Mutations in an antibody Fv modelled against a polymerase nucleotidyl transferase domain-containing protein

Target, from unclassified Bacteroidota (possibly a single domain; residues unprefixed): MDEILLNTNKIVLGQVKSALEKTFKHEIKDVILFGSRAKGNANKYSDYDILLILNKDQYDWKYKHKIMGVIYDIELEKNVYIDIHILSEHELKNTLRGTQQIFTSAVKHGVYA

Starting Fv (heavy chain H: and light chain L:, each numbered sequentially): VH: QVQLQESGPGLVKPSETLSLTCTVSGSSLSSREQHWVRQPPGKGLEGLGVIDGDGYASYNSALMSRVTISKDNSKSQVSLKMSSLTAADTAVYYCARVLAPGGLSVWGQGTTVTVSS VL: DIQMTQSPSSLSASLGDRVTISCSASQGIDDDFNWYQQKPDGTVKLLIYYADELFSGVPSRFSGSGSGTDYTLTISSLQPEDIATYYCQQQYNLPVTFGGGTKLEIK

Modelled complex:
């Protein structure tokens, strides 16, 4: 794995967490990098696959759009693409959506911010 | 660069079902909202509906009984189906990607659909 | 559904003029409001998002203002390439809805 690329991934991941926590405070539980950048299979043009775990039990379309706005600002600043997936801790533990392999693999094997 | 390309039939008969596909390239479509918007000749833009990253769709209330939006993440495709077509459904149909709060930041070039007997 | 009322429906102005286009929503929309440009060939581009944020690559002569229910797009000095139809749009509630459009022509 390119050490420069690995370090860049950690910087972007940390900025995502910091920006989200600034707006949403304690509602942000975990910010997890997964996919090719987490596995070491990426190049500098690869997407950032990020799983956001919320402390919130319920959230709606407007809440998701507010998150997307924070993500968009980072994408413009860093000239990157972030594919963000949003899941509450309740959804992770108590629903069929939380059992999907993409989410369970990210939780178990992903790189935490 | 994210690019969107609409495809489907140009001519459809009344009472039939329209089926359009939007192919997304340059990015995965799994987390981002995709919209369908149409424009009848000489008229303004009309939102038809949206599908989100979880596959949940929401529709224009006037059209919801006859519109279905779906997606196939493995093909990076979003589909529009509209039943019971009439001449009033003649329009240019666009797909667009929404960045919240950035709006419909990426648009396809549109595909013309004519509903005529 | 939130109704977007755009005025004027058409507008003719000279090169270099300051142009303003108005849009009002049937309820407060908390600046979840966008402006689009549609060129004569049908291509649509985002100009302004969140009422006053300039989208990437949009010339600085474009600006947005307003709050609550009333919003304005301004072109500070009209250029030939600004011939287009302009649409406002709310993104506060689903379904997203557009204004009726303002067709801008150069005298």
């Amino acid at each position: 794995m390119d050490e420069i690329l690995l370090n860049t991934n950690k910087i972007v991941l940390g900025q995502v967490k910091s920006a989200l926590e600034k707006t949403f405070k304690h509602e942000i539980k975990d910010v997890i990098l997964f996919g090719s950048r987490a596995k070491g299979n990426a190049n500098k043009y690869s997407d950032y696959d990020i799983l956001l775990i919320l402390n919130k039990d319920q959230y709606d379309w407007k809440y998701k759009h507010k998150i997307m706005g924070v993500i968009y600002d980072i994408e413009l600043e860093k000239n990157v693409y972030i594919d963000i997936h949003i899941l509450s801790e309740h959804e992770l533990k108590n629903t069929l959506r939380g059992t999907q392999q993409i989410f369970t693999s990210a939780v178990k094997h992903g790189v935490y911010a | 660069q994210v690019q969107l390309q609409e495809s489907g039939p140009g001519l459809v008969k009344p009472s039939e079902t329209l089926s359009l596909t939007c192919t997304v390239s340059g990015s995965s479509l799994s987390s981002r909202e995709q919209h369908w918007v149409r424009q009848p000749p000489g008229k303004g833009l009309e939102g038809l509906g949206v599908i989100d990253g979880d596959g949940y769709a929401s529709y224009n209330s006037a059209l919801m009984s006859r519109v279905t939006i779906s997606k196939d993440n493995s093909k990076s495709q979003v589909s529009l189906k509209m039943s019971s077509l009439t001449a009033a459904d003649t329009a240019v149909y666009y797909c667009a990607r929404v960045l919240a709060p950035g709006g419909l930041s990426v648009w396809g070039q549109g595909t013309t659909v004519t509903v005529s007997s | 559904d939130i109704q977007m009322t755009q005025s004027p429906s058409s507008l003719s102005a000279s090169l270099g003029d300051r142009v303003t286009i108005s849009c009002s929503a049937s309820q407060g929309i908390d600046d979840d409001f966008n402006w689009y440009q549609q060129k004569p060939d049908g291509t649509v581009k985002l100009l302004i998002y969140y009422a006053d944020e300039l989208f990437s690559g949009v010339p600085s002569r474009f600006s947005g203002s307003g709050s609550g229910t009333d919003y304005t797009l301004t072109i500070s000095s009209l250029q030939p390439e600004d011939i287009a139809t302009y649409y406002c749009q709310q993104q506060y509630n689903l379904p997203v809805t557009f204004g009726g459009g303002t067709k801008l022509e150069i005298k």

All structures and binding effects described here are model predictions, not experimental measurements.

1. With H:L99->D/L:Q91->R, predicted affinity rises sharply. In CDR-L3, L:Q91 lies against W61 and hydrogen-bonds to H65, both on a target helix. The arginine bonds to H65 through its backbone as well as its side chain. In CDR-H3, H:D99 only grazes Y72, as the leucine does, and also brushes Y81. H:R32 and H:V98 now engage Y72, while H:E33 leaves H65 and H:P101 leaves G69. The gain may come from this rearrangement, but cannot be assigned to either mutation alone. This mutant becomes the parent.

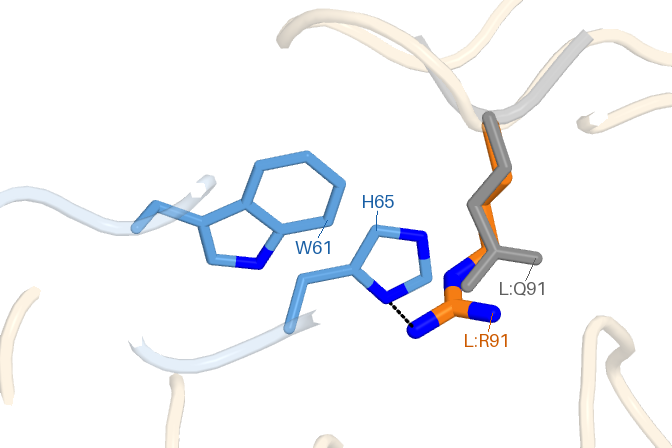
L:Q91->R near W61 and H65, with the old side chain gray, the new one orange and target residues blue, as in all close-ups. Each close-up shows one of several predicted models, with close polar atoms joined by dashes; the description keeps to bonds found in a majority of the models.

2. L:L94->P leaves predicted binding essentially unchanged. Proline rests against W61 as leucine does, so either nonpolar side chain seems to suit this CDR-L3 position. H:V50 also reaches W61, H:E33 moves its hydrogen bond from W61 to H65, and L:D32 loses H65. The parent is kept.

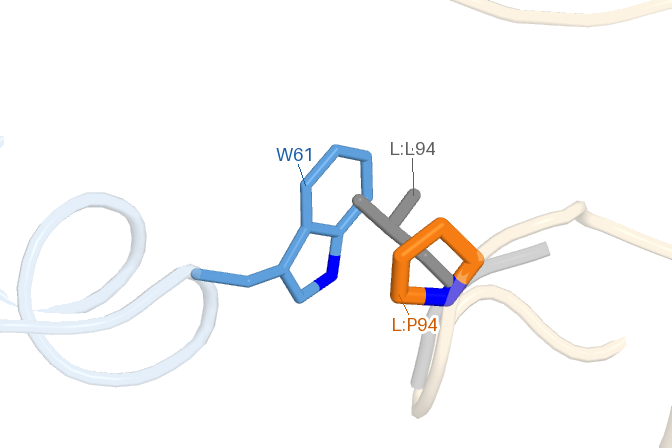
L:L94->P beside W61.

3. For H:S58->Y/L:L94->P, computed binding stays about level. In CDR-H2, H:S58 has no lasting target contact, whereas the tyrosine meets W61 and hydrogen-bonds to K64. Proline again covers W61, but H:V98 loses Y72. Since proline alone is neutral, the tyrosine appears to add no net benefit despite its new contacts. Neither mutation is retained.

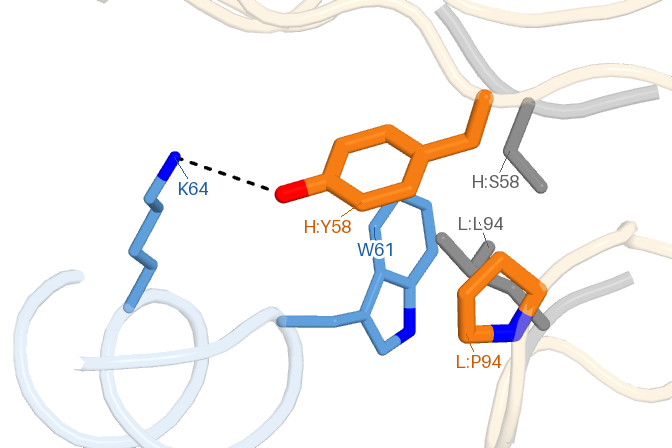
L:L94->P and H:S58->Y with W61 and K64.

4. H:S28->M/H:R32->I is predicted to weaken binding severely. In the parent's CDR-H1, H:S28 hydrogen-bonds to D83. H:R32 lies along M68, Y72 and Y81, forms a salt bridge with E75, and hydrogen-bonds to Y81 and the I82 backbone. Neither nonpolar replacement can supply these polar side-chain interactions. Losing the arginine is the likelier cause, although the mutations are not separated and the mutant cannot be placed reliably on the target.

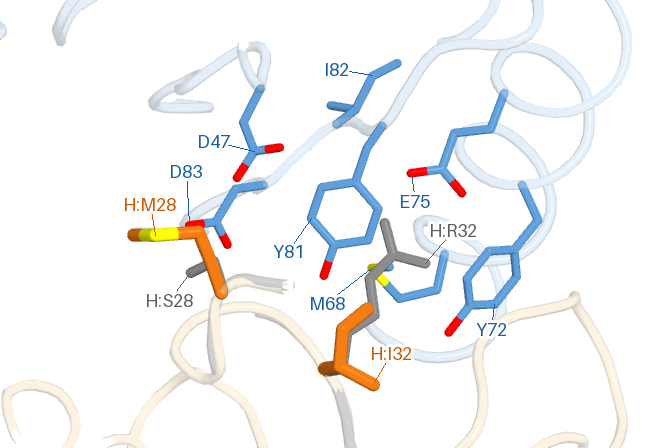
H:R32->I and H:S28->M laid onto the parent's pose, with D47, M68, Y72, E75, Y81, I82 and D83.

5. Predicted binding is much weaker for L:D32->G/L:R91->K. Glycine removes the CDR-L1 aspartate's hydrogen bond and packing with H65. Lysine keeps the positive charge, touches W61 and still bonds to H65, but lacks the arginine's backbone bond. H:R32 and H:V98 also let go of Y72, and new contacts from H:A100 to Y72 and H:P101 to G69 evidently do not compensate. Either mutation, or both, could be responsible.

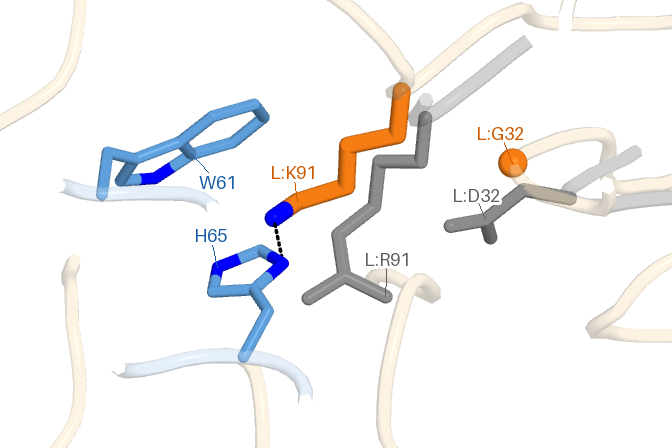
L:R91->K and L:D32->G near W61 and H65.

6. Computed binding goes down steeply with H:S27->V/H:R97->F. In the parent, H:S27 of CDR-H1 and H:R97 of CDR-H3 each hydrogen-bond to Y81, on a target strand. Valine offers only nonpolar contact with it, and phenylalanine makes no sustained contact with the target. The H:V98 backbone also loses its bond to Y72. This suggests that Y81 needs polar partners, without showing which matters more.

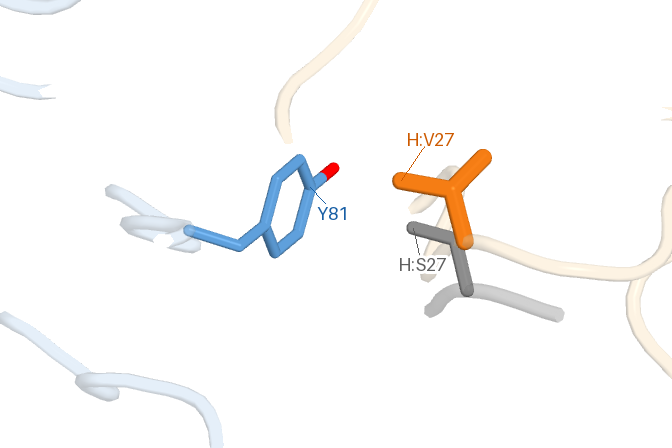
H:S27->V beside Y81.

7. H:S31->N/H:D52->E causes a large fall in predicted affinity. In CDR-H1, H:S31 bonds to D83 through both backbone and side chain. Asparagine keeps the backbone bond, but its side chain bonds to the I84 backbone instead. In CDR-H2, glutamate preserves the aspartate's salt bridge with K64. H:A100 gains contact with Y72 as the H:V98 backbone bond to it disappears. Both replacements are conservative but longer, so a tight fit at one or both sites may explain the loss.

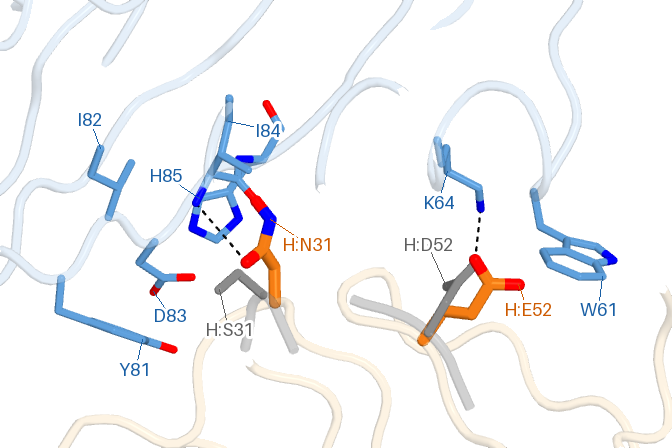
H:S31->N and H:D52->E with W61, K64 and the stretch from Y81 to H85.

8. H:A100->L has little effect on computed binding. The CDR-H3 alanine only skims Y72, and leucine adds just a glancing contact with L76, while L:D32 loses its packing against H65. The extra nonpolar bulk is tolerated but apparently buries too little surface to help. The parent stands.

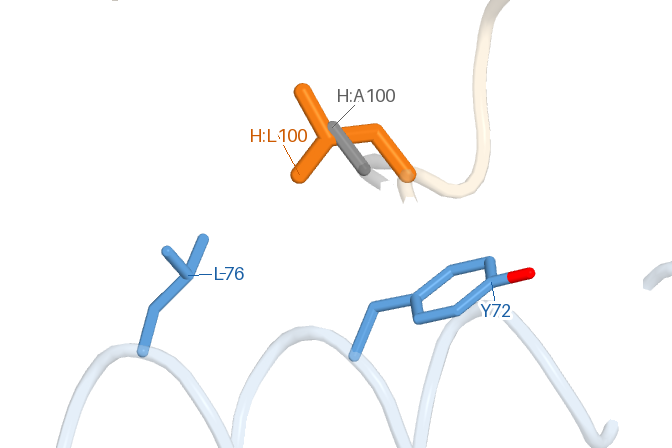
H:A100->L near Y72 and L76.

9. With H:D52->Y/H:R97->S, predicted binding is far weaker. Tyrosine removes the charge that pairs with K64, and serine is probably too short to replace the arginine's bond to Y81. The modelled complex is too uncertain for new contacts to be read, so these explanations rest on the parent's structure and do not distinguish the mutations.

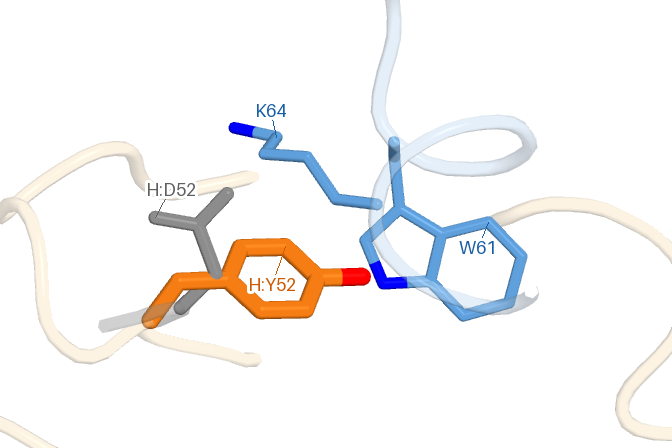
H:D52->Y laid onto the parent's pose, with W61 and K64.

10. On its own, L:D32->F is predicted to weaken binding greatly. The aspartate's hydrogen bond to H65 is lost, the ring settles against W61 and K62, and the Fv shifts on the target. H:E33 loses W61 and H:R32 loses Y72, although new contacts form with D47 and Y72. Mutant 2 loses the same H65 bond at no evident cost, so the bulky ring and altered pose probably matter more than that bond alone.

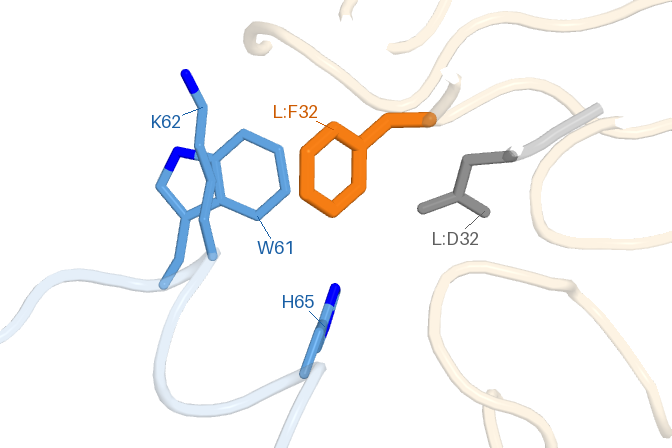
L:D32->F with W61, K62 and H65.

11. Predicted affinity falls with L:R91->G. Glycine makes none of the arginine's bonds to H65 and is only marginally in reach of W61. H:R32 and H:V98 lose Y72, while H:E33 returns to H65 and H:P101 to G69, much as in the starting design. Because H:D99 is still present, this single mutation supports a real contribution from L:R91, perhaps partly through positioning the heavy-chain loops.

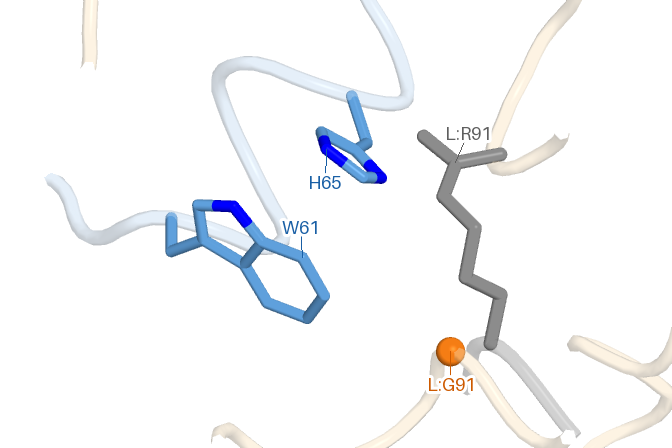
L:R91->G near W61 and H65.

12. H:A57->T is predicted to strengthen binding. Neither alanine nor threonine at this CDR-H2 position holds a contact with the target, but the neighboring H:Y56 now lies against W61. The effect therefore seems indirect: the β-branched threonine may favor a loop shape that presents the tyrosine to the tryptophan. This mutant becomes the parent.

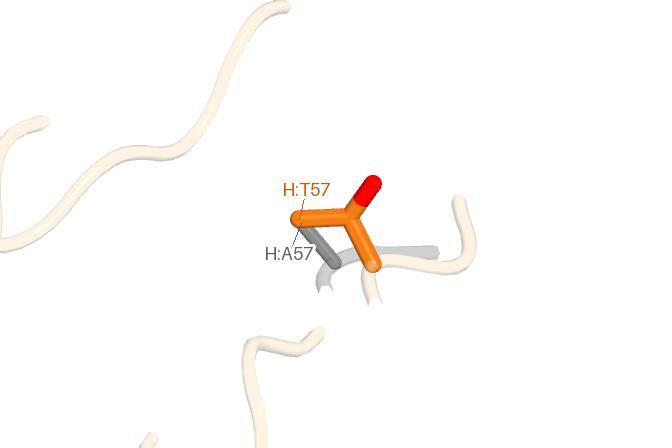
H:A57->T, with no target residue close enough to be drawn.

13. Computed binding goes down for L:D31->N/L:L94->P. Position L:31, in CDR-L1, stays clear of the target with either residue, and proline keeps the W61 contact. As in mutant 2, H:E33 switches from W61 to H65 and L:D32 loses its H65 bond; here L:R91 also leaves W61. Proline is neutral in the earlier parent, which casts suspicion on the lost negative charge at L:31. The background differs, however, and the contacts give no clear explanation.

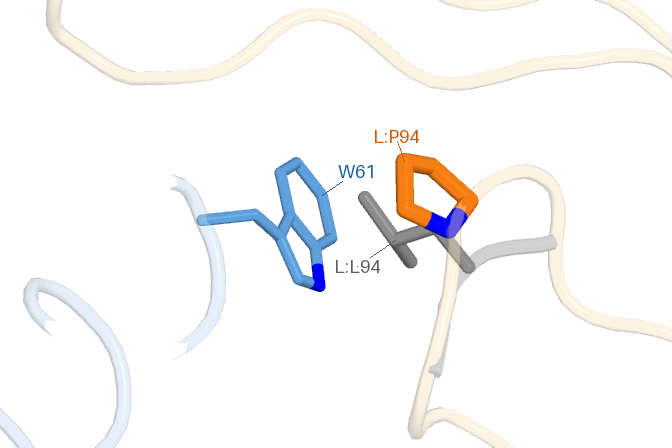
L:L94->P beside W61.

14. H:Y56->S/L:N93->Q makes predicted binding much weaker. Serine gives up the tyrosine's contact with W61. In CDR-L3, glutamine loses the asparagine's hydrogen bond to K62 and only brushes W61. L:D32 trades its H65 bond for a salt bridge with K62, and the L:R91 backbone bond to H65 is lost. The result fits a useful role for H:Y56, but L:N93 may matter as much.

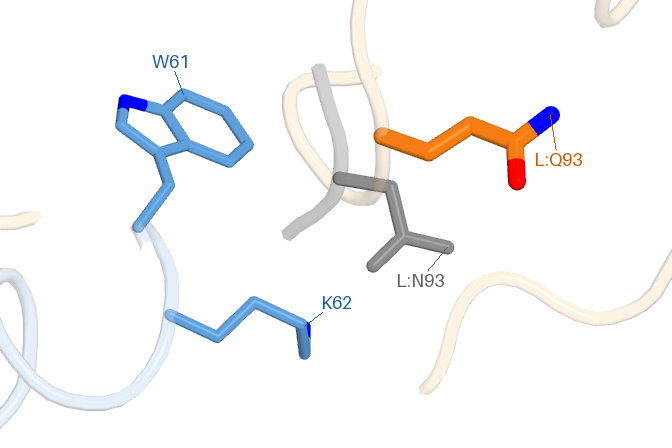
L:N93->Q near W61 and K62.

15. Predicted affinity falls markedly with H:S31->H/L:N93->F. Histidine keeps the backbone bond to D83 and reaches I84 and H85, bonding to the latter, but gives up the serine's side-chain bond to D83. Phenylalanine cannot hydrogen-bond to K62 and stays off the target. H:E33 and L:R91 also lose interactions with W61. As in mutants 7 and 14, larger residues at these positions accompany a loss, though neither position is changed alone.

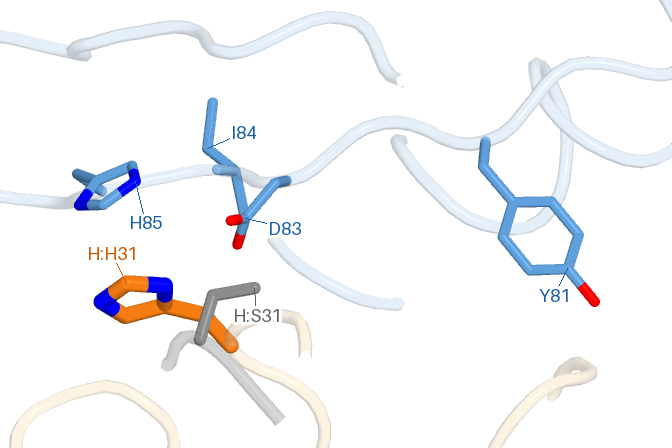
H:S31->H with Y81, D83, I84 and H85.

The best design is mutant 12, which carries H:A57->T/H:L99->D/L:Q91->R. Its predicted binding is much stronger than that of the starting Fv, and its interface is modelled with moderate confidence.

Final sequences: VH: QVQLQESGPGLVKPSETLSLTCTVSGSSLSSREQHWVRQPPGKGLEGLGVIDGDGYTSYNSALMSRVTISKDNSKSQVSLKMSSLTAADTAVYYCARVDAPGGLSVWGQGTTVTVSS VL: DIQMTQSPSSLSASLGDRVTISCSASQGIDDDFNWYQQKPDGTVKLLIYYADELFSGVPSRFSGSGSGTDYTLTISSLQPEDIATYYCQQRYNLPVTFGGGTKLEIK

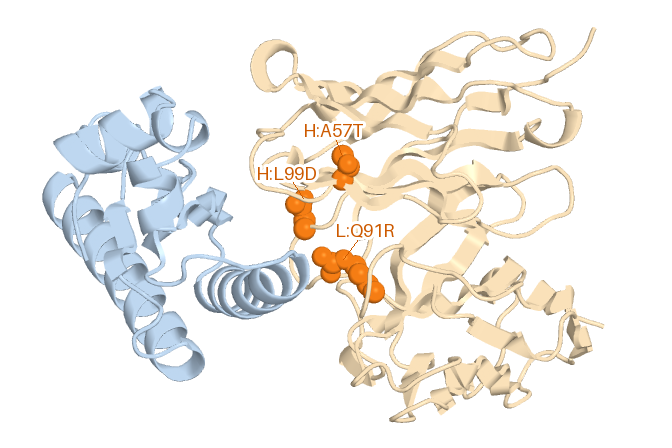
The final complex, with the target pale blue, the Fv pale orange and side chains that differ from the start as orange spheres.

The predictions favor a binder that surrounds W61 with nonpolar surface and gives nearby polar residues well-fitted partners. W61 is covered by H:E33, H:Y56, L:R91 and L:L94, with threonine at H:57 apparently helping indirectly. H65 is best served by arginine at L:91 and a small polar aspartate at L:32. K62 bonds to L:N93 and the L:Y92 backbone, while the acidic H:D52 and H:D54 pair with K64, the latter also with the target's R97.

Across the site, H:R32 bridges the helix at M68, Y72 and E75 and the strand at Y81 and I82. H:R97 bonds to Y81, the small hydroxyl side chain of H:S31 fits D83, and H:V98 and H:A100 provide modest nonpolar contact around Y72.

The single mutants argue against phenylalanine at L:32 and glycine at L:91. The double mutants argue, less specifically, against nonpolar replacements for the partners of Y81, D83 and E75, against larger residues at H:31, H:52 and L:93, and against shrinking H:Y56. Extra bulk at H:58 or H:100, or proline at L:94, brings no predicted gain.